How do you grip a protein surface that is rich in acidic and amide side chains, with small hydrophobic patches between them? Polar groups are comfortable in water, so a binder must offer them well-placed partners while also covering the greasy spots. That is the problem posed by this helical site on a protein annotated as dynein heavy chain 12, axonemal-like, from Bilateria.

Target sequence: MQEYTLEKAFRKMTSEWEEMFLMLNAHKGDPNVMVVGGVDDIQTVLDDHIVKTQTMRNSPFVKPFEKDVKEWEATLLHTQLSLDEWLKMQAGWMYLEPIFSSEDINQQMPEEGRLFQLVDRNFKDTMKKCALNPKVLEACTSPGVLEKLTDSNALLDTINRGLNAYLEKKRLYFPR

Starting minibinder, 75 residues: NDYEKINKIFLLMRIYRRLVRILRKKGIPKRIYKMLRKSKKKIQEGLSNGESLEEIIESLISLIKVAIEILKKLQ

A model of the two together, with the target as the first chain:
Amino acid sequence: MQEYTLEKAFRKMTSEWEEMFLMLNAHKGDPNVMVVGGVDDIQTVLDDHIVKTQTMRNSPFVKPFEKDVKEWEATLLHTQLSLDEWLKMQAGWMYLEPIFSSEDINQQMPEEGRLFQLVDRNFKDTMKKCALNPKVLEACTSPGVLEKLTDSNALLDTINRGLNAYLEKKRLYFPR
Amino acid sequence: NDYEKINKIFLLMRIYRRLVRILRKKGIPKRIYKMLRKSKKKIQEGLSNGESLEEIIESLISLIKVAIEILKKLQ
Repeated sequence: MQEYTLEKAFRKMTSEWEEMFLMLNAHKGDPNVMVVGGVDDIQTVLDDHIVKTQTMRNSPFVKPFEKDVKEWEATLLHTQLSLDEWLKMQAGWMYLEPIFSSEDINQQMPEEGRLFQLVDRNFKDTMKKCALNPKVLEACTSPGVLEKLTDSNALLDTINRGLNAYLEKKRLYFPR
Repeated sequence: NDYEKINKIFLLMRIYRRLVRILRKKGIPKRIYKMLRKSKKKIQEGLSNGESLEEIIESLISLIKVAIEILKKLQ
């Protein structure tokens, strides 16, 4: 009886994710450049369900479906990591994109400009795939997505360090 | 620069999320949980509305301190 009740609660939780979608908005009104928005409710449900799933995993009544609960926990944690990296990358891209849209900046920092082109392509490809299938779990756990997001954030960190060094060099030689 | 502030905001949001998860597992009252959610939601709205990154960082640090004080009271 308690095993049946626990399994029913577990299956109800997993089914709720079938109706959870990422919201995509046009960036600065450009329909060709999309960004993810309105994620607070998704993050709240995700955090709540991680806690519930971890609690279920520790129950003595989980044994008949323990593998399913462990796989579900891994899926939710993977989704949370991907969403965190995605929102971080989006914010970093939004900050650096106007800077690296300048022909002068790209001429002065050609390596960082090259790295930003790669990040820009990765971001736009990620958003394009999301637009085709905006289900949160699928968008966040698709093969290679987390790695691409993580690598892109590392590239953004590298680009920012180069930008800071360039700006510090200009300040030292051409004080304002 | 603003990129470093953006990174700090995401780190602070991650720290806050971990603290709230711990508090949830310790069984805080629903009223306290709703207050913590509402406070975070307002900070996220401020970020989306282009509020000062410095003010957002200060607000997140204050919210983390509140969460830590609640955790101390549950001991």

Every structure and outcome here is computed, with the effect of each substitution inferred from a predicted complex and never measured.

The binder lays its first helix along the site, with some help from its second. The start of that first helix meets the target around Tyr95 and Asp157, the middle passes Asp84, and the far end reaches Asp47 and Val51. Each trial alters the current lead, meaning the best design so far, which at first is the starting sequence.

## Trial 1: Arg17His

The binder's Arg17 rests against the target's Asp47 and Gln80 and forms a salt bridge with Asp84. The predicted verdict on Arg17His is a loss.

Histidine touches the target's Gln43 and hydrogen bonds to Asp47, but no longer reaches Gln80 or Asp84. A shorter, mostly neutral side chain is probably a poor stand-in for arginine between two acids.

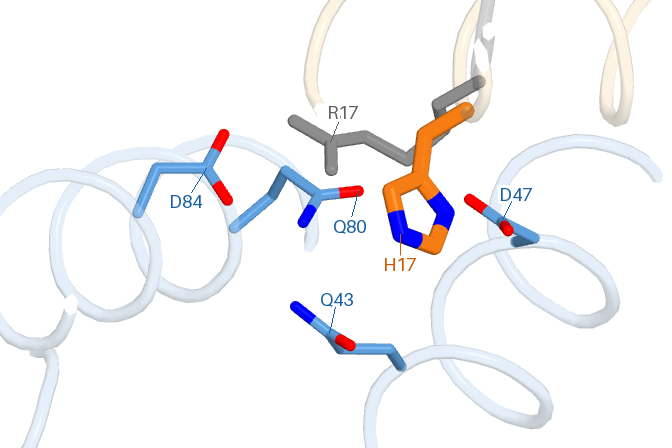
Arg17His near target Gln43, Asp47, Gln80 and Asp84, with the old side chain gray, the new one orange and target residues blue. Only one of the repeated predictions is pictured each time, with dashes for its possible hydrogen bonds; the text goes by what most predictions agree on, which may be fewer bonds.

## Trial 2: Tyr3Arg, Arg14Lys, Arg17Lys, Arg37Ala

The binder's Tyr3 nestles among the target's Gly92, Tyr95, Leu156, Asp157 and Asn160, hydrogen bonding to both the side chain and backbone of Asp157. Arg14 grazes target Glu85, Arg17 pairs with Asp84, and Arg37 leans on Thr44. The computed effect of replacing all four is severely detrimental.

No reliable binding arrangement emerges. Losing the well-connected tyrosine is a plausible cause, but the four changes cannot be separated.

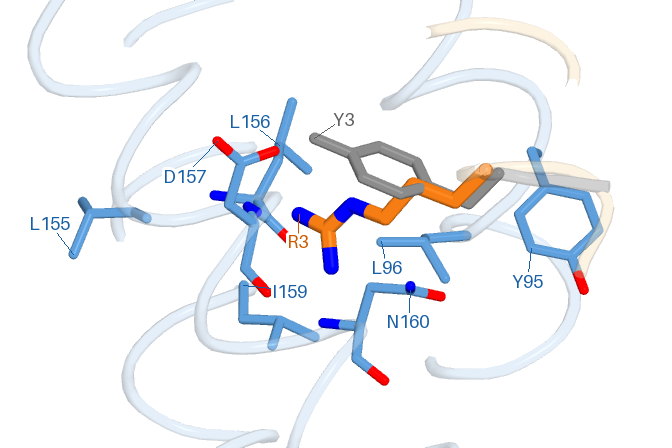
Tyr3Arg overlaid on the earlier pose, near target Tyr95, Leu156, Asp157 and Asn160.

## Trial 3: Arg17Lys

This substitution keeps a positive charge beside the target's Asp47, Gln80 and Asp84. Once Arg17Lys is made, the predicted interaction is undermined.

Lysine retains the same partners, including the Asp84 salt bridge, so the contacts do not explain the drop. Since histidine also falls short, arginine's broad guanidinium group, which donates hydrogen bonds in several directions, may matter beyond its charge.

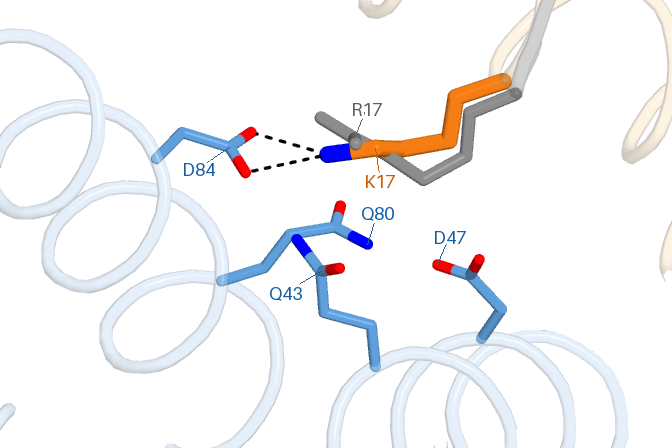
Arg17Lys beside target Gln43, Asp47, Gln80 and Asp84.

## Trial 4: Lys25Leu

At the far end of the first helix, the binder's Lys25 lies against target Val51 and hydrogen bonds to Gln54. With Lys25Leu, the binder is predicted to hold the target more tightly, and this becomes the current lead.

Leucine only brushes the target's Val51, Gln54 and Thr55. The binder's Arg21 gains contact with target Ile50 but gives up a salt bridge to Asp47. A helix-friendly, nonpolar residue may suit this less charged patch, though such light contacts leave the reason uncertain.

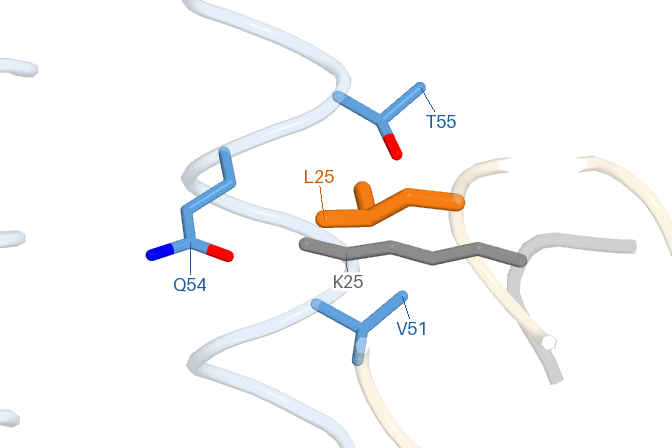
Lys25Leu beside target Val51, Gln54 and Thr55.

## Trial 5: Tyr3Asn

Here the only change is to the tyrosine that spans the target from Gly92 and Tyr95 to Asp157. In the model, Tyr3Asn probably impairs recognition of the target, and by a wide margin.

Asparagine still touches target Leu156 and Asn160 and hydrogen bonds to the Asp157 side chain. It loses Gly92, Tyr95 and the backbone hydrogen bond. The position seems to need a large ring that fills the space while placing a polar tip.

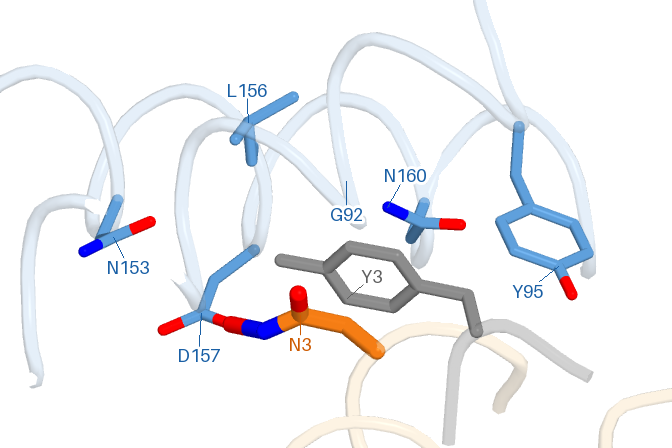
Tyr3Asn among target Gly92, Tyr95, Leu156, Asp157 and Asn160.

## Trial 6: Asp2Glu, Tyr3Phe, Asn7Phe, Arg21Phe

The binder's Asp2 touches target Tyr95, while Tyr3 and Asn7 both hydrogen bond to Asp157. Arg21 contacts target Ile50 and hydrogen bonds to Gln80. Evaluated together, these substitutions badly hurt predicted binding.

The model cannot place the variant with confidence. The three phenylalanine side chains cannot donate those hydrogen bonds, a likely problem that cannot be pinned on one position.

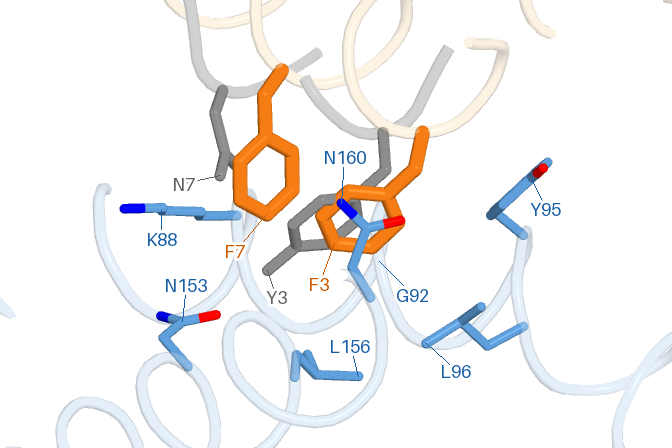
Tyr3Phe and Asn7Phe near target Lys88, Gly92, Tyr95, Leu156 and Asn160.

## Trial 7: Asp2Val, Tyr3Val, Ile6Leu, Arg17Lys

The binder's Asp2 and Tyr3 both touch target Tyr95, Ile6 skims Ala91 and Tyr95, and Arg17 pairs with Asp84. The computed verdict on this set is a heavy loss.

The complex has no dependable geometry. Valine has neither tyrosine's reach nor its hydroxyl, and Arg17Lys is already unfavorable alone, so several penalties may be adding up.

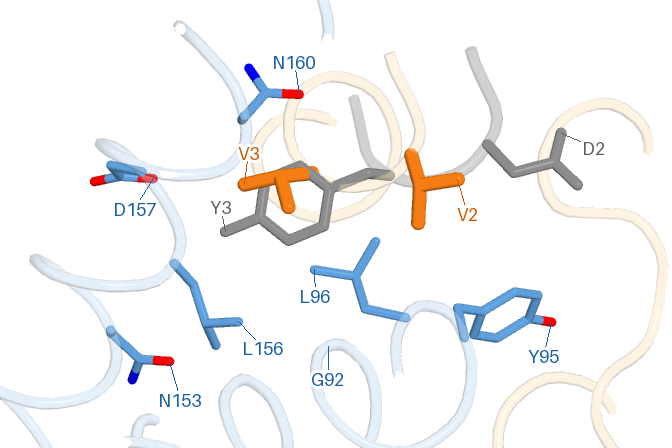
Tyr3Val and Asp2Val near target Gly92, Tyr95, Leu156 and Asp157.

## Trial 8: Tyr3Ile, Glu4Asp, Leu25Gln, Gln44Ile

Next to Tyr3 and its bonds to target Asp157, the binder's Glu4 hydrogen bonds to Asn164. Leu25 lightly touches the target around Val51, as Gln44 does at Asp40 and Gln43. The predicted effect of the four substitutions is strongly unfavorable.

No convincing pose results. Isoleucine at position 3 offers nothing polar to the target's aspartate, although the other changes may share the blame.

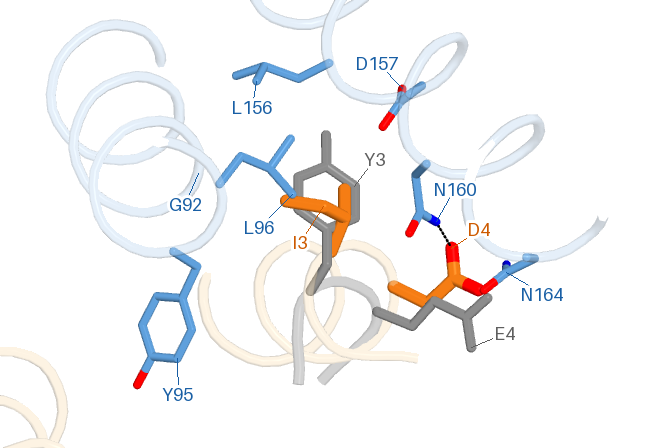
Tyr3Ile and Glu4Asp near target Tyr95, Leu156, Asp157 and Asn164.

## Trial 9: Arg21Leu

The binder's Arg21 stretches past target Ile50 to hydrogen bond with Gln80. Once Arg21Leu is made, the modelled interaction is greatly weakened.

Leucine settles against target Asp47 and Val51, losing both earlier partners. Arginine probably suits this spot because its long stem covers nonpolar surface while its charged tip finds a polar partner.

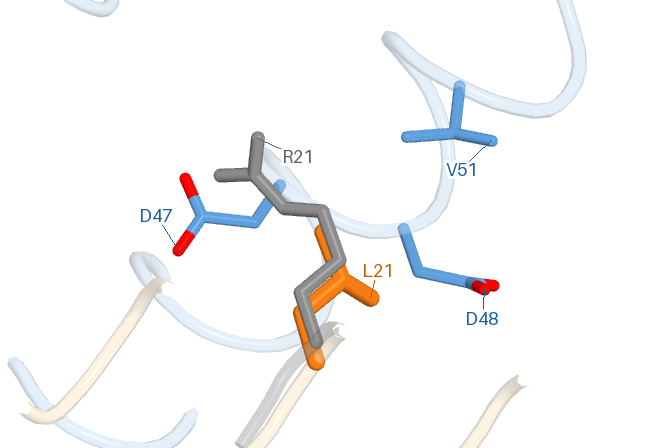
Arg21Leu near target Asp47, Asp48 and Val51, with the old binder overlaid on the variant's pose.

## Trial 10: Tyr3Phe, Ile6Asp, Phe10Tyr, Arg14Val

The binder's Tyr3 bonds to target Asp157, Ile6 grazes Ala91 and Tyr95, and Phe10 covers Leu87, Lys88 and Ala91. Arg14 forms a salt bridge with target Glu85. With all four replaced, the binder is expected to bind far less tightly.

Its placement is too uncertain to read contacts from. Removing a hydroxyl at position 3 while adding polar groups over the hydrophobic patch may mismatch both regions.

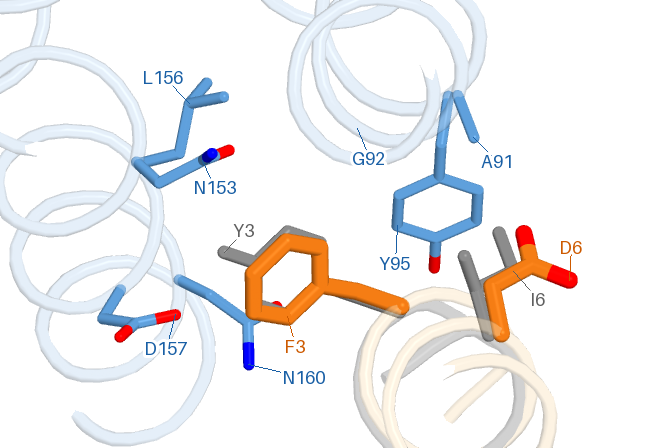
Tyr3Phe and Ile6Asp overlaid on the earlier pose, near target Ala91, Tyr95 and Asp157.

## Trial 11: Arg21Asp

This substitution reverses the charge of the binder residue that contacts target Ile50 and Gln80. According to the model, Arg21Asp probably impairs recognition severely.

Aspartate makes only glancing contact with target Asp47 and Val51. Like leucine, it fails to reach Gln80, which suggests that length and a hydrogen bond donor matter. Repulsion from Asp47 may add to the cost.

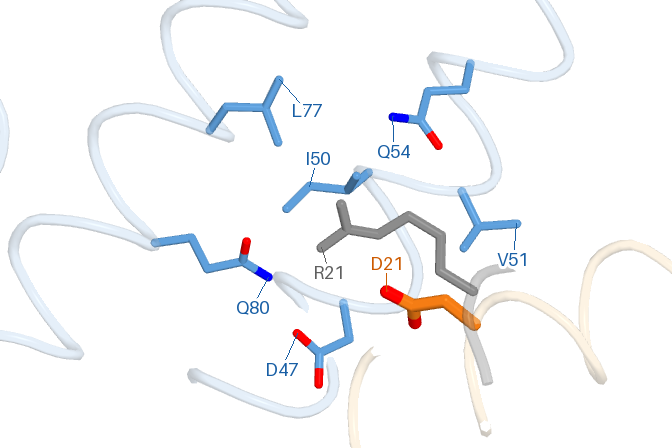
Arg21Asp near target Asp47, Ile50, Val51 and Gln80.

## Trial 12: Asn1Ser, Phe10His, Arg17Lys, Arg21Lys

The binder's Asn1 hydrogen bonds to target Asn164, Phe10 covers the Leu87 patch, and both arginines contact Gln80. Assessed as a group, these substitutions greatly harm computed binding.

The variant finds no trustworthy docking position. Both lysines preserve charge, so keeping the charges is evidently not enough here, but the individual contributions remain unknown.

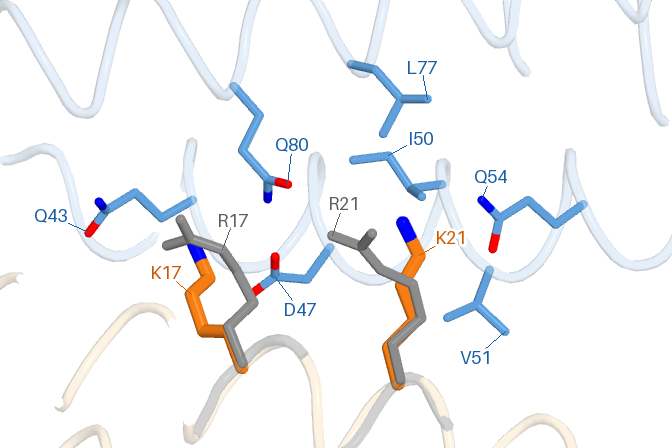
Arg17Lys and Arg21Lys overlaid on the earlier pose, near target Asp47, Ile50 and Gln80.

## Trial 13: Asn1Leu

The binder's Asn1 sits in the loop before the first helix and hydrogen bonds to target Asn164. For Asn1Leu, the predicted verdict is a loss.

Leucine just skims target Tyr95 and Asn164. It apparently buries too little surface to repay the missing hydrogen bond.

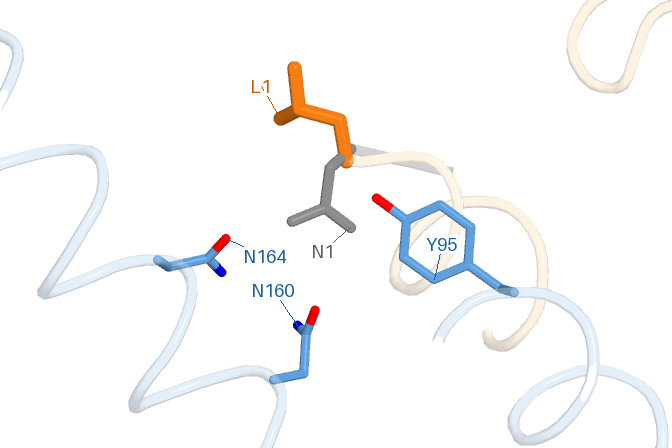
Asn1Leu beside target Tyr95, Asn160 and Asn164.

## Trial 14: Arg24Leu

The binder's Arg24 forms a salt bridge with target Asp48 and rests on Val51. The modelled effect of Arg24Leu is roughly neutral, and the current lead stays.

Leucine contacts target Asp47 and Val51, and the binder's Val20 and Arg21 also gain contact with Asp47. That extra packing may offset the lost salt bridge.

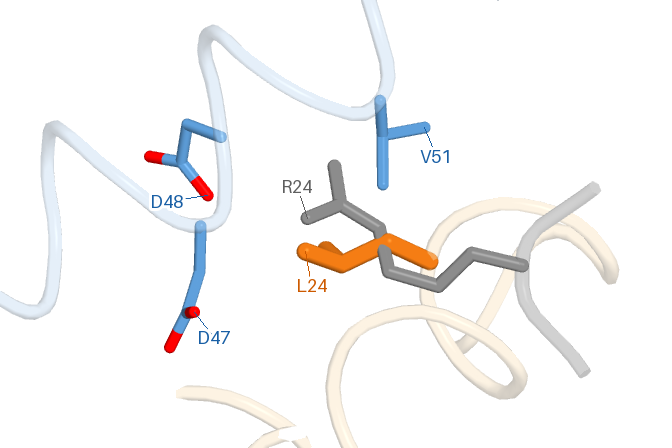
Arg24Leu beside target Asp47, Asp48 and Val51.

## Trial 15: Lys8Arg, Leu11Asp, Arg14Ile, Ile56Thr

Of these binder residues, only Arg14 has a steady target contact, its salt bridge with Glu85. Once the four substitutions are made, the predicted interaction is strengthened, and all four carry forward in the current lead.

Asp11 forms a salt bridge with target Lys88, and Ile14 lies against Asp84. The binder's Asn7 also gains contact with Lys88, and Arg17 adds a salt bridge to target Asp47. Arg8 and Thr56 make no lasting contact. Better charge matching around Lys88 is a reasonable explanation, but no substitution here is tested alone.

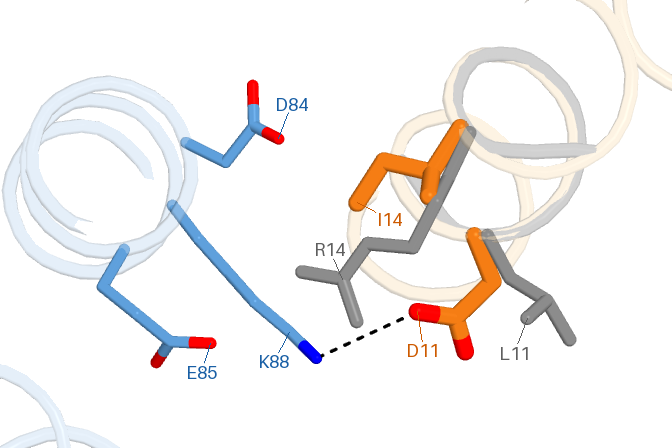
Arg14Ile and Leu11Asp near target Asp84, Glu85 and Lys88.

## Trial 16: Tyr3Gln

In the current lead, the binder's Tyr3 touches target Leu96 as well as its earlier partners, and keeps both hydrogen bonds to Asp157. With Tyr3Gln, the binder is predicted to bind much less tightly.

It adopts a different pose, with Gln3 against target Phe61. As with asparagine, an amide seems unable to replace the ring, which may help fix the whole helix in place.

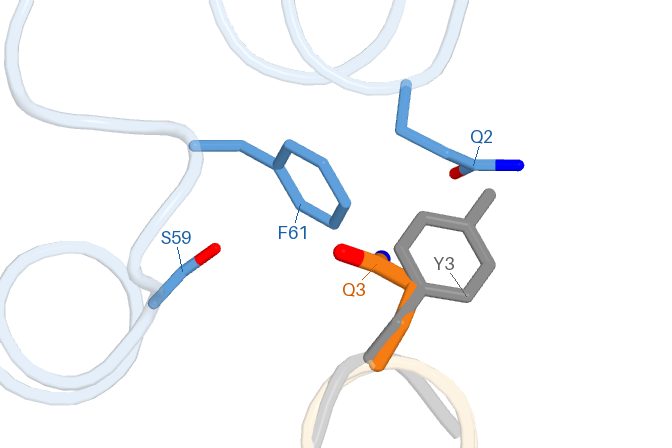
Tyr3Gln with target Gln2, Ser59 and Phe61, and the old binder overlaid on the variant's pose.

## Trial 17: Glu4Arg

The binder's Glu4 hydrogen bonds to target Asn164. In the model, Glu4Arg probably leaves recognition intact, and the current lead is kept.

Arginine only brushes target Asn160 and Asn164. Tolerance of both a charge reversal and a lost hydrogen bond suggests that this position contributes little.

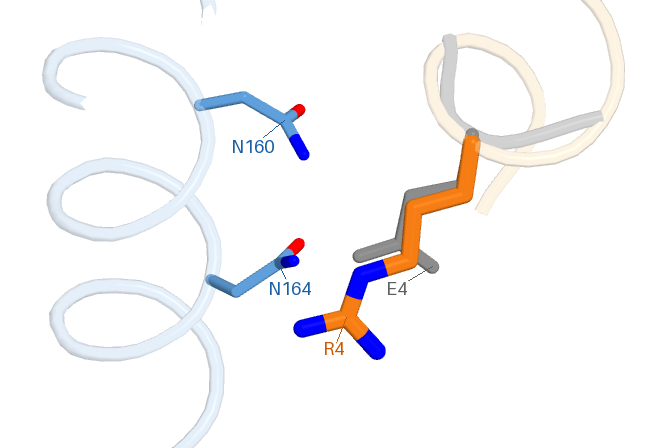
Glu4Arg beside target Asn160 and Asn164.

## Trial 18: Tyr3Phe, Phe10His, Arg17Lys, Arg37Lys

The binder's Tyr3 bonds to target Asp157, Phe10 covers the Leu87 patch, Arg17 bridges Asp47 and Asp84, and Arg37 grazes Thr44. Evaluated together, these substitutions sharply reduce predicted binding.

No credible pose is found. Each swap looks modest, but three fall on well-connected residues, and small defects may compound. Tyr3Phe never appears alone, so the value of the hydroxyl itself remains unresolved.

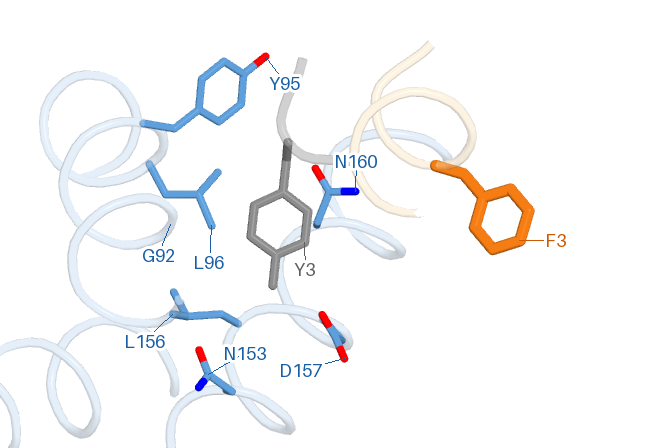
Tyr3Phe overlaid on the earlier pose, among target Gly92, Tyr95, Leu96, Leu156 and Asp157.

## What the target wants

The best design comes from trial 15 and carries Lys8Arg, Leu11Asp, Arg14Ile, Lys25Leu and Ile56Thr. Its interface is modelled with confidence, and its predicted binding is far better than the start's.

Final sequence: NDYEKINRIFDLMIIYRRLVRILRLKGIPKRIYKMLRKSKKKIQEGLSNGESLEETIESLISLIKVAIEILKKLQ

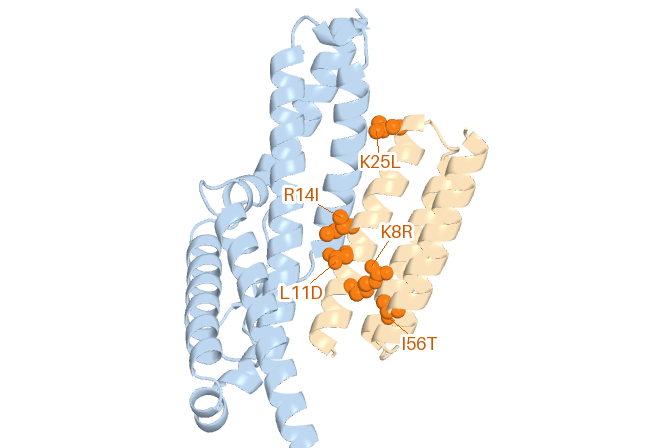
The final complex, with the target pale blue, the binder pale orange and side chains that differ from the start shown as orange spheres.

The predictions favor tyrosine at binder position 3, filling the space between target Tyr95 and Leu156 while bonding to Asp157. They also favor two arginines: binder Arg17 between target Asp47 and Asp84, and Arg21 reaching past Ile50 to Gln80. Binder Phe10 covers the target's Leu87 and Ala91 and looks worth keeping, though it is only ever changed alongside other residues.

Around that core, the models prefer asparagine to leucine at binder position 1 and leucine to lysine at 25. An acid at 11, facing target Lys88, and isoleucine at 14 are supported as part of a group. Binder positions 4 and 24 each tolerate a very different side chain.

The changes to avoid, on these predictions, are replacing the Tyr3 ring with an amide, shortening Arg21 to a nonpolar or acidic residue, and assuming that lysine or histidine can do the work of Arg17.